The starting design is a helical minibinder of 79 residues, modelled against a HIT family protein from Streptococcus pneumoniae. Its first helix lies along the target, with the second helping from one side. Every structure and effect on binding here is computed, so each is at best a reasonable guess and none is a measurement.

Target: MNDTNKNQYFVYEFDTSFVEMSYSQFFEGYCILFSKEPYPSLSDMPMEFRKEFLMEMSILGDAMLEVLNAYRINYDILGNSTPVLHAHLFPRYMWKRKREEKL

Starting binder: VIQDQLEVKAIRILLRSGRVTPKRLKRAIAALARVLREKRRELAEAGGDEERRERLRSLLRMARRIYREARRRYREATA

Here is the predicted structure of the unmutated complex.
Amino acid sequence: MNDTNKNQYFVYEFDTSFVEMSYSQFFEGYCILFSKEPYPSLSDMPMEFRKEFLMEMSILGDAMLEVLNAYRINYDILGNSTPVLHAHLFPRYMWKRKREEKL
Amino acid sequence: VIQDQLEVKAIRILLRSGRVTPKRLKRAIAALARVLREKRRELAEAGGDEERRERLRSLLRMARRIYREARRRYREATA
Repeated sequence: MNDTNKNQYFVYEFDTSFVEMSYSQFFEGYCILFSKEPYPSLSDMPMEFRKEFLMEMSILGDAMLEVLNAYRINYDILGNSTPVLHAHLFPRYMWKRKREEKL
Repeated sequence: VIQDQLEVKAIRILLRSGRVTPKRLKRAIAALARVLREKRRELAEAGGDEERRERLRSLLRMARRIYREARRRYREATA
């Protein structure tokens, strides 16, 4: 069970966040960035922690663009009902649009 | 395999993002070492699937290059 320290969704652990990738036929390559400290919103984060968290989020976005061949990353930060902030990163694909047009 | 590509690429971008602390370098080194061990084992188990073997070799080459760079920078930062 030592391999369970890194679950099958794990991507990387940054200084202030960790990343999991979710598999979905409709959201191929979608990632979630979790805050390692229990801040419910960006505005609740101390500035130094917030700067690092946002940098880590943007680095993940850049990596996703390169690896997934996406044309854009959509960032969605929600925190209404959770004590721990997480960001959703959705890749957008041009090939998906082209495929839909051929139908 | 996409998760490993994301991990390695994220580390590369992180290490190129300016000042990188010894703690951050140490974490990156550990993560890359794990990737190298796991993908070498997978390559040994891939058999005759040449497409999978080439994807693993490509990933290993990139991970190895970044690993060597991170170790060099760690030594410089702690010298």

On the binder's first helix, Ile2, Leu6, Ile13 and Leu14 cover a hydrophobic surface that includes target Phe14, Met21, Ile59, Ala63, Met64 and Val67. Binder Gln3 hydrogen-bonds to the target's backbone, Glu7 rests on target Val11 and Tyr12, and Lys9 pairs with target Glu66. From the second helix, Arg24 and Arg27 reach acidic target residues. All mutations are in the binder, and each step is made on, and compared with, the best design so far.

## Step 1: Positions 2 and 27

Which direction does binding move with isoleucine 2 to methionine and arginine 27 to lysine?

Downward, in the prediction. Met2 keeps target Met21 and adds Leu68. Lys27, however, loses arginine's salt bridges to target Glu13 and Asp15 and its packing along Tyr12 to Phe14, while staying near the target's positive Lys36. Charge alone seems not to replace arginine's long, flat-tipped side chain.

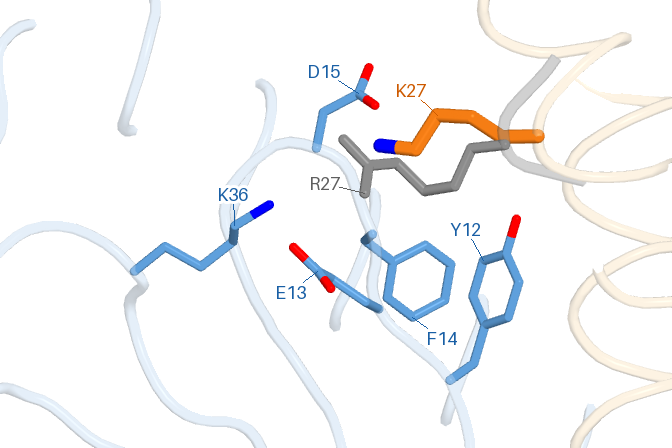
Arginine 27 to lysine beside target Glu13, Asp15 and Lys36, with the old side chain gray, the new one orange and target residues blue. In every panel, a dashed line is a polar contact in that particular model; some don't hold up in repeat predictions, and the text doesn't count them.

## Step 2: Positions 2 and 6

How do isoleucine 2 to valine and leucine 6 to tyrosine alter recognition of the target?

Predicted recognition worsens. Val2 still meets target Met21. Tyr6 keeps leucine's contacts with target Met64 and Val67, adds Val11, Met21, Cys31 and Leu68, and hydrogen-bonds to the Gly29 backbone. These richer contacts do not explain the decline.

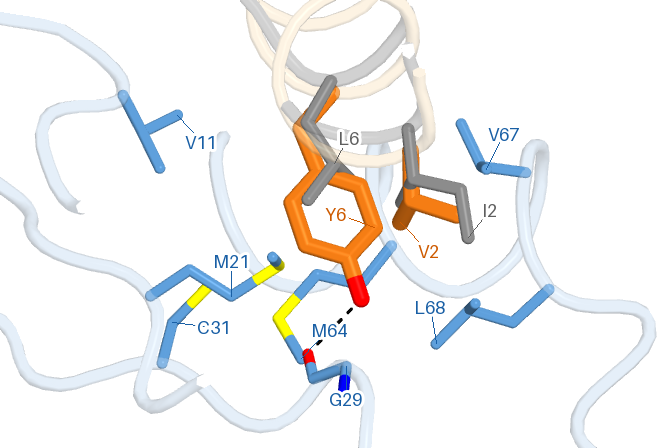
Leucine 6 to tyrosine and isoleucine 2 to valine, with target Met21, Gly29, Met64 and Val67.

## Step 3: Positions 2 and 7

Do isoleucine 2 to valine and glutamate 7 to phenylalanine make the binder stick better?

No, predicted binding is far worse. The old residues lie against target Met21, Val11 and Tyr12, but the variant cannot be placed reliably, leaving no new contacts to interpret.

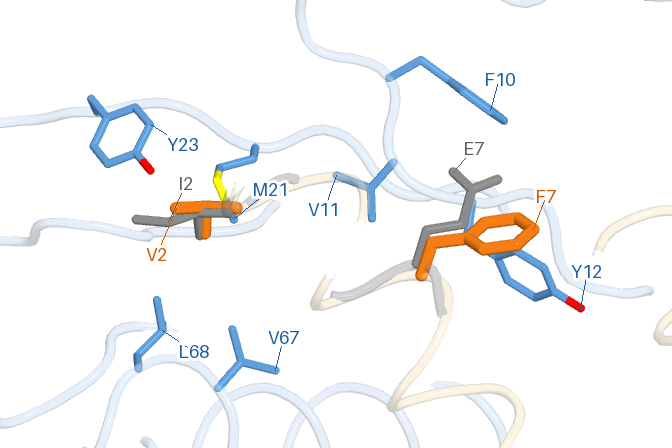
Glutamate 7 to phenylalanine and isoleucine 2 to valine, with target Val11, Tyr12 and Met21.

## Step 4: Positions 6 and 7

If we introduce leucine 6 to valine and glutamate 7 to phenylalanine, should the binder improve?

No, expect a decline. Val6 stays on the hydrophobic surface, while Phe7 keeps target Tyr12 but leaves Val11. The binder shifts, so its Gln3 loses backbone bonds to target Gln8 and Phe10, and its Ile11 leaves target Tyr12. Phe7, shared with step 3, is a plausible cause.

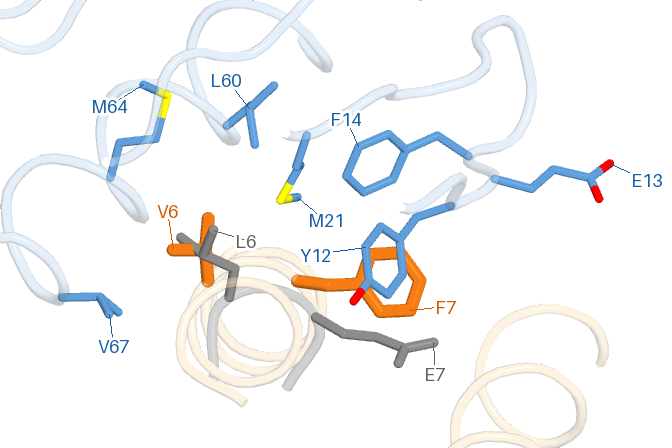
Leucine 6 to valine and glutamate 7 to phenylalanine, with target Tyr12, Met21, Met64 and Val67.

## Step 5: Positions 7 and 27

Can glutamate 7 to leucine and arginine 27 to leucine be regarded as beneficial?

No, they are predicted to be strongly detrimental. Leu7 preserves the packing on target Val11 and Tyr12. Leu27 only grazes the target and cannot form salt bridges to its Glu13 and Asp15, while binder Leu14 leaves target Phe14. The lost bridges probably matter, though neither mutation is tested alone.

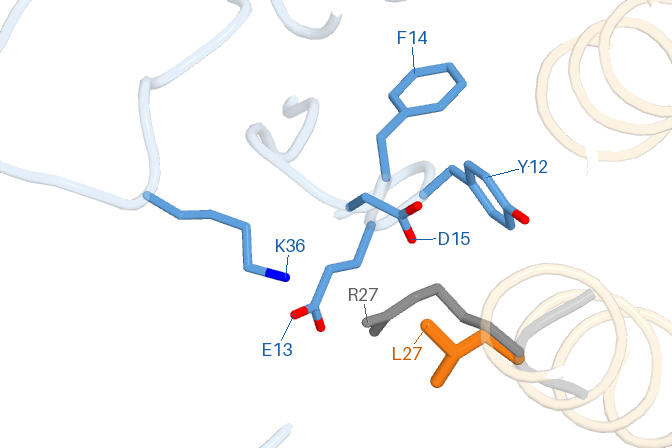
Arginine 27 to leucine, with target Tyr12, Glu13, Phe14 and Asp15.

## Step 6: Positions 3 and 28

Which way does binding move with glutamine 3 to glycine and alanine 28 to lysine?

Sharply downward, as computed, with no trustworthy placement of the binder. Glycine removes the side chain that bonds to the backbone of target Gln8 to Phe10, and it tends to loosen helices. Lysine may crowd target Tyr12, which alanine just brushes. Either could be responsible.

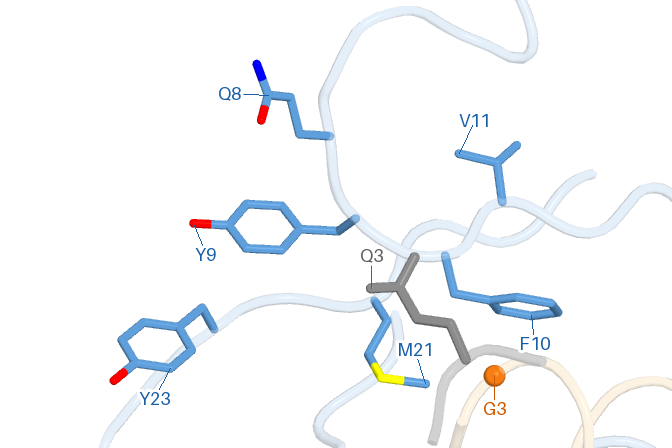
Glutamine 3 to glycine, with target Gln8, Tyr9, Phe10 and Met21.

## Step 7: Positions 17 and 24

How do serine 17 to aspartate and arginine 24 to serine alter recognition?

Predicted recognition improves, and both mutations are carried forward. Asp17 only skims target Met55, and Ser24 gives up salt bridges to target Asp15 and Glu52, so the benefit may be indirect. Binder Leu6 gains packing on target Val11 and Leu60, and binder Arg27 gains a hydrogen bond to the backbone of target Glu13.

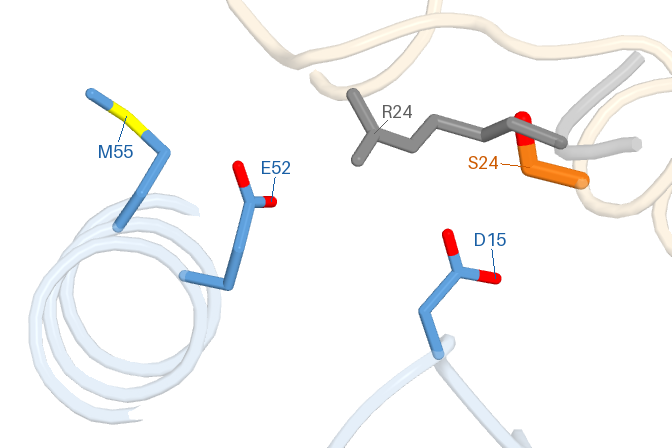
Arginine 24 to serine, with target Asp15, Glu52 and Met55.

## Step 8: Positions 17 and 37

Does the binder stick better with aspartate 17 to valine and arginine 37 to methionine?

No, modelled binding is much worse. Position 37 has no lasting contact either way. Val17 settles on target Tyr12, Phe14 and Ile59, but the binder moves and its Gln3 loses its backbone bonds. The new hydrophobic contact may draw the helix out of place.

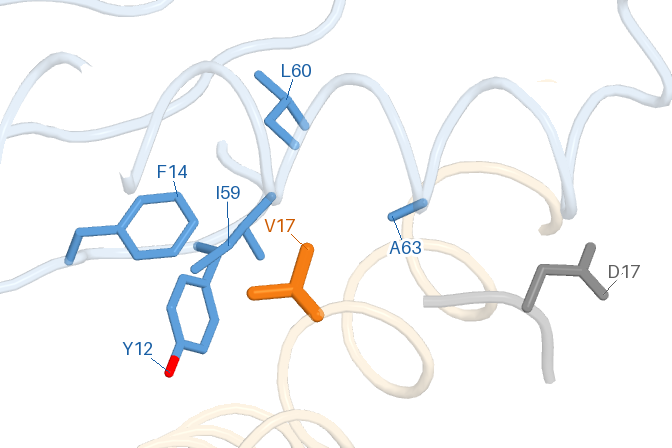
Aspartate 17 to valine near target Tyr12, Phe14 and Ile59, with the old binder overlaid on the new pose.

## Step 9: Positions 34 and 38

Should we expect improvement from arginine 34 to tyrosine and glutamate 38 to lysine?

No, expect no meaningful change, and neither is kept. The old residues merely brush target Asn2 and the new ones find no stable partner, suggesting peripheral positions. Binder Arg19 loses a salt bridge to target Glu52 without evident cost.

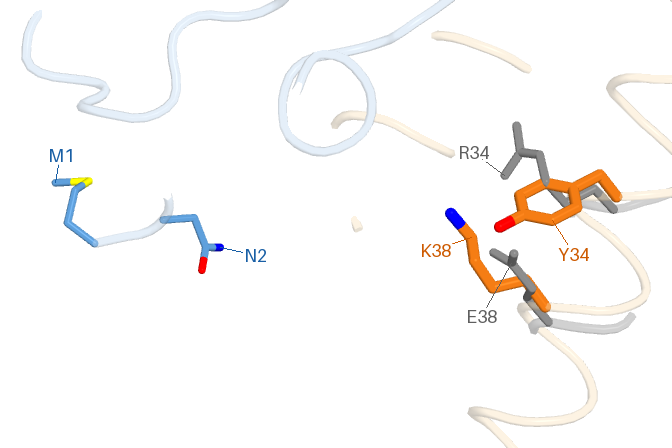
Arginine 34 to tyrosine and glutamate 38 to lysine, with target Met1 and Asn2.

## Step 10: Positions 6 and 10

Are leucine 6 to tyrosine and alanine 10 to isoleucine beneficial for engaging the target?

No, they are predicted to be inconsequential and are not kept. The binder shifts: Tyr6 holds only target Val67 and Leu68, while Ile10 meets Met21 and Val67, where alanine had little contact. Binder Gln3 trades its backbone bonds for one to target Ser22. Gains and losses appear to cancel.

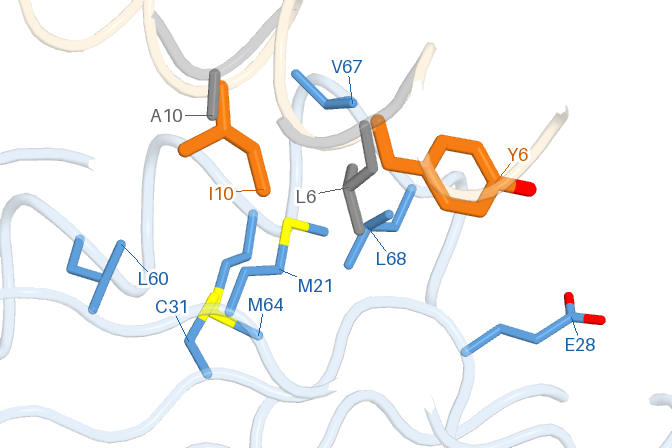
Leucine 6 to tyrosine and alanine 10 to isoleucine near target Met21, Val67 and Leu68, with the old binder overlaid on the new pose.

## Step 11: Positions 6 and 34

Where does binding go with leucine 6 to phenylalanine and arginine 34 to glutamine?

Steeply downward, in the prediction. Gln34 has no stable contact. Phe6 reaches target Met21 and Cys31, but both it and binder Glu7 lose target Val11. Since position 34 tolerates a change in step 9, a poorly fitting ring is the likelier cause.

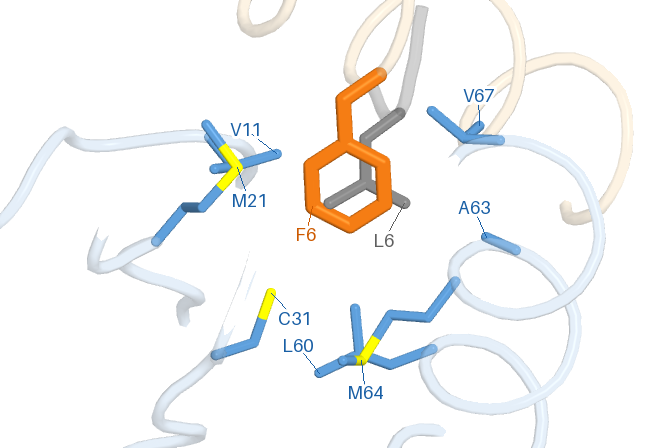
Leucine 6 to phenylalanine, with target Val11, Met21, Cys31 and Met64.

## Step 12: Positions 3 and 10

What do glutamine 3 to leucine and alanine 10 to glutamine do to recognition?

Modelled recognition worsens greatly. Leu3 exchanges backbone hydrogen bonds for packing on target Tyr9 and Met21. Gln10 presses against target Phe14, Leu60 and Ala63, the binder shifts, and its Glu7 leaves target Val11. Placing a polar amide among hydrophobic residues may be costly.

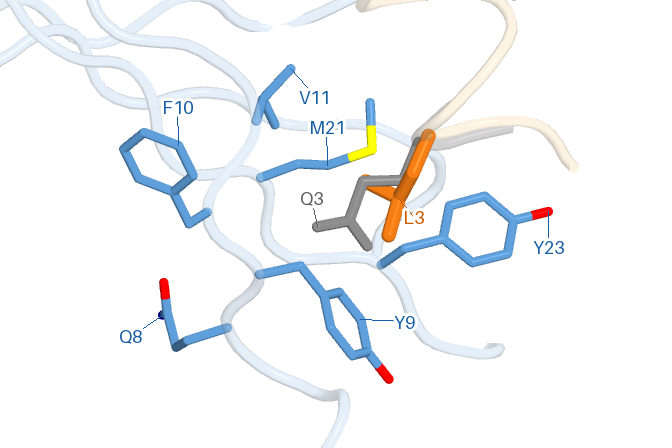
Glutamine 3 to leucine, with target Gln8, Tyr9, Phe10 and Met21.

## Step 13: Positions 6 and 7

Do leucine 6 to histidine and glutamate 7 to arginine tighten the binder's hold?

No, predicted binding is worse. His6 hydrogen-bonds to target Tyr23 but leaves Val11, Leu60, Ala63 and Met64. In the shifted binder, Arg7 takes over Gln3's bonds to the backbone of target Gln8 and Phe10. The new polar contacts apparently do not repay the lost packing.

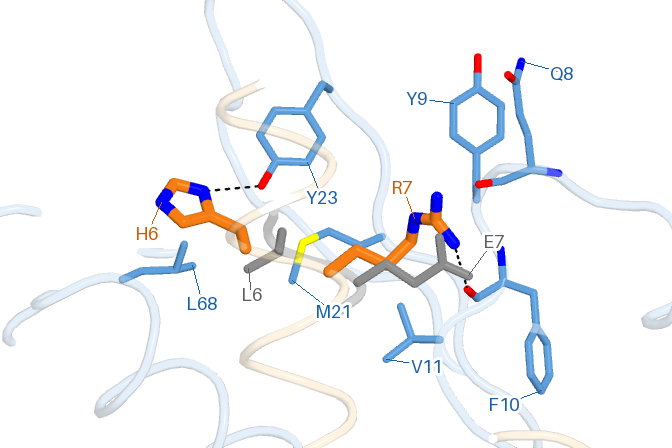
Leucine 6 to histidine and glutamate 7 to arginine near target Gln8, Phe10 and Tyr23, with the old binder overlaid on the new pose.

## Step 14: Positions 3 and 6

If we introduce glutamine 3 to proline and leucine 6 to isoleucine, should the binder improve?

Yes, improvement is expected, and both are carried forward. Pro3 gives up the backbone hydrogen bonds and rests on target Tyr9 and Met21. Ile6 keeps target Val11, Met64 and Val67, trading Leu60 and Ala63 for Met21. Proline often suits a helix's first turn, and the pair may fit snugly around target Met21, though their contributions cannot be separated.

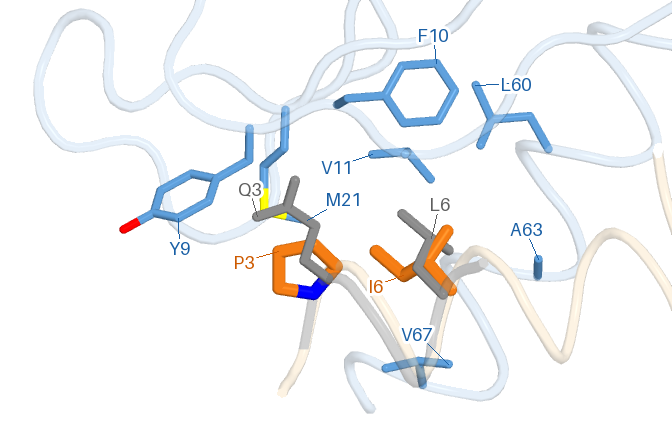
Leucine 6 to isoleucine and glutamine 3 to proline, with target Tyr9, Val11, Met21 and Val67.

## Step 15: Positions 2 and 55

Can isoleucine 2 to leucine and arginine 55 to glutamate be counted as beneficial?

No, their computed effect is negligible, and neither is kept. Leu2 retains target Met21 and adds Leu68, apparently an equivalent fit. Position 55, on the binder's third helix, has no lasting contact with either charge.

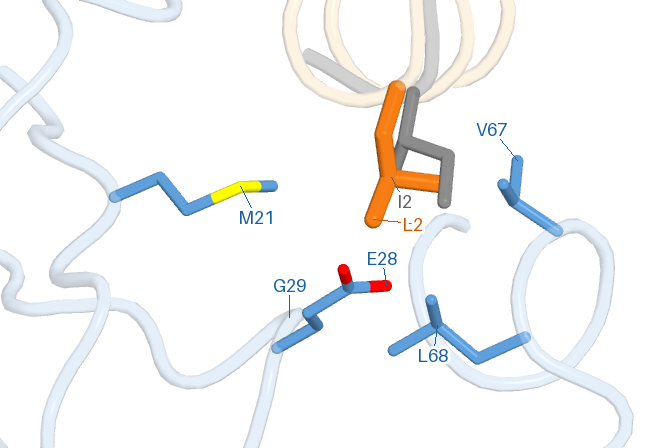
Isoleucine 2 to leucine, with target Met21, Val67 and Leu68.

## Step 16: Positions 9 and 17

Which direction does binding move with lysine 9 to alanine and aspartate 17 to serine?

Nowhere; predicted binding stays flat, and the best design so far stands. Ala9 keeps target Ala63 but loses Val67 and the salt bridge to Glu66, suggesting that this bridge is dispensable. Position 17 has no stable contact in either form.

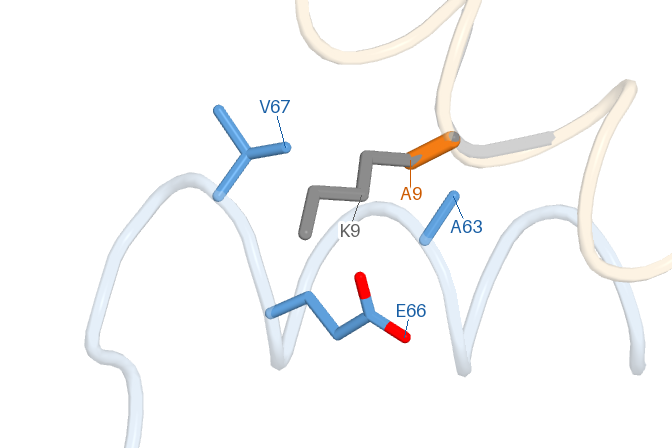
Lysine 9 to alanine, with target Ala63, Glu66 and Val67.

## The best design and what the target favors

The best design overall combines glutamine 3 to proline, leucine 6 to isoleucine, serine 17 to aspartate and arginine 24 to serine. It is predicted to bind better than the starting design, and its interface is modelled with confidence.

Final binder: VIPDQIEVKAIRILLRDGRVTPKSLKRAIAALARVLREKRRELAEAGGDEERRERLRSLLRMARRIYREARRRYREATA

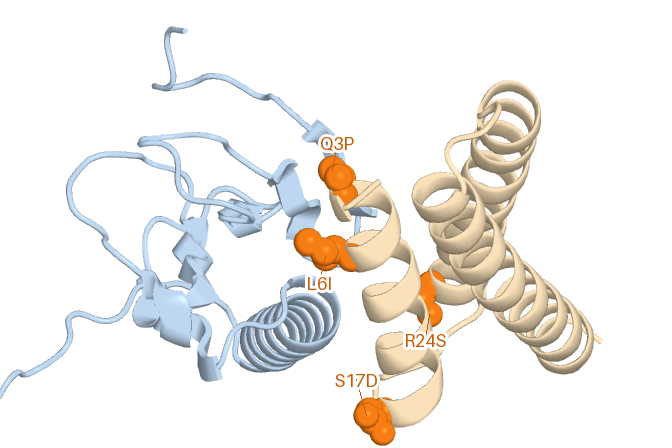
The whole final complex, with the target pale blue, the binder pale orange and side chains that differ from the start as orange spheres.

The predictions favor a first helix that lays aliphatic side chains on the target's hydrophobic surface. Binder Ile2, Pro3 and Ile6 gather around target Met21, binder Ile11 meets target Tyr12, and binder Ile13 and Leu14 cover target Ile59. Position 6 does best as isoleucine, paired with Pro3, and no design with an aromatic residue there improves. The predictions also favor keeping binder Glu7 against target Val11 and Tyr12, and binder Arg27 bridging target Glu13 and Asp15. Every design replacing either fares worse, although always alongside another mutation.

Binder positions 9, 34, 38 and 55 appear more forgiving, and the salt bridges from position 24 seem unnecessary. The results argue against glycine at 3 with lysine at 28, leucine at 3 with glutamine at 10, and probably valine at 17. They also argue against adding contacts at the price of moving the helix, since no step that shifts the binder improves predicted binding.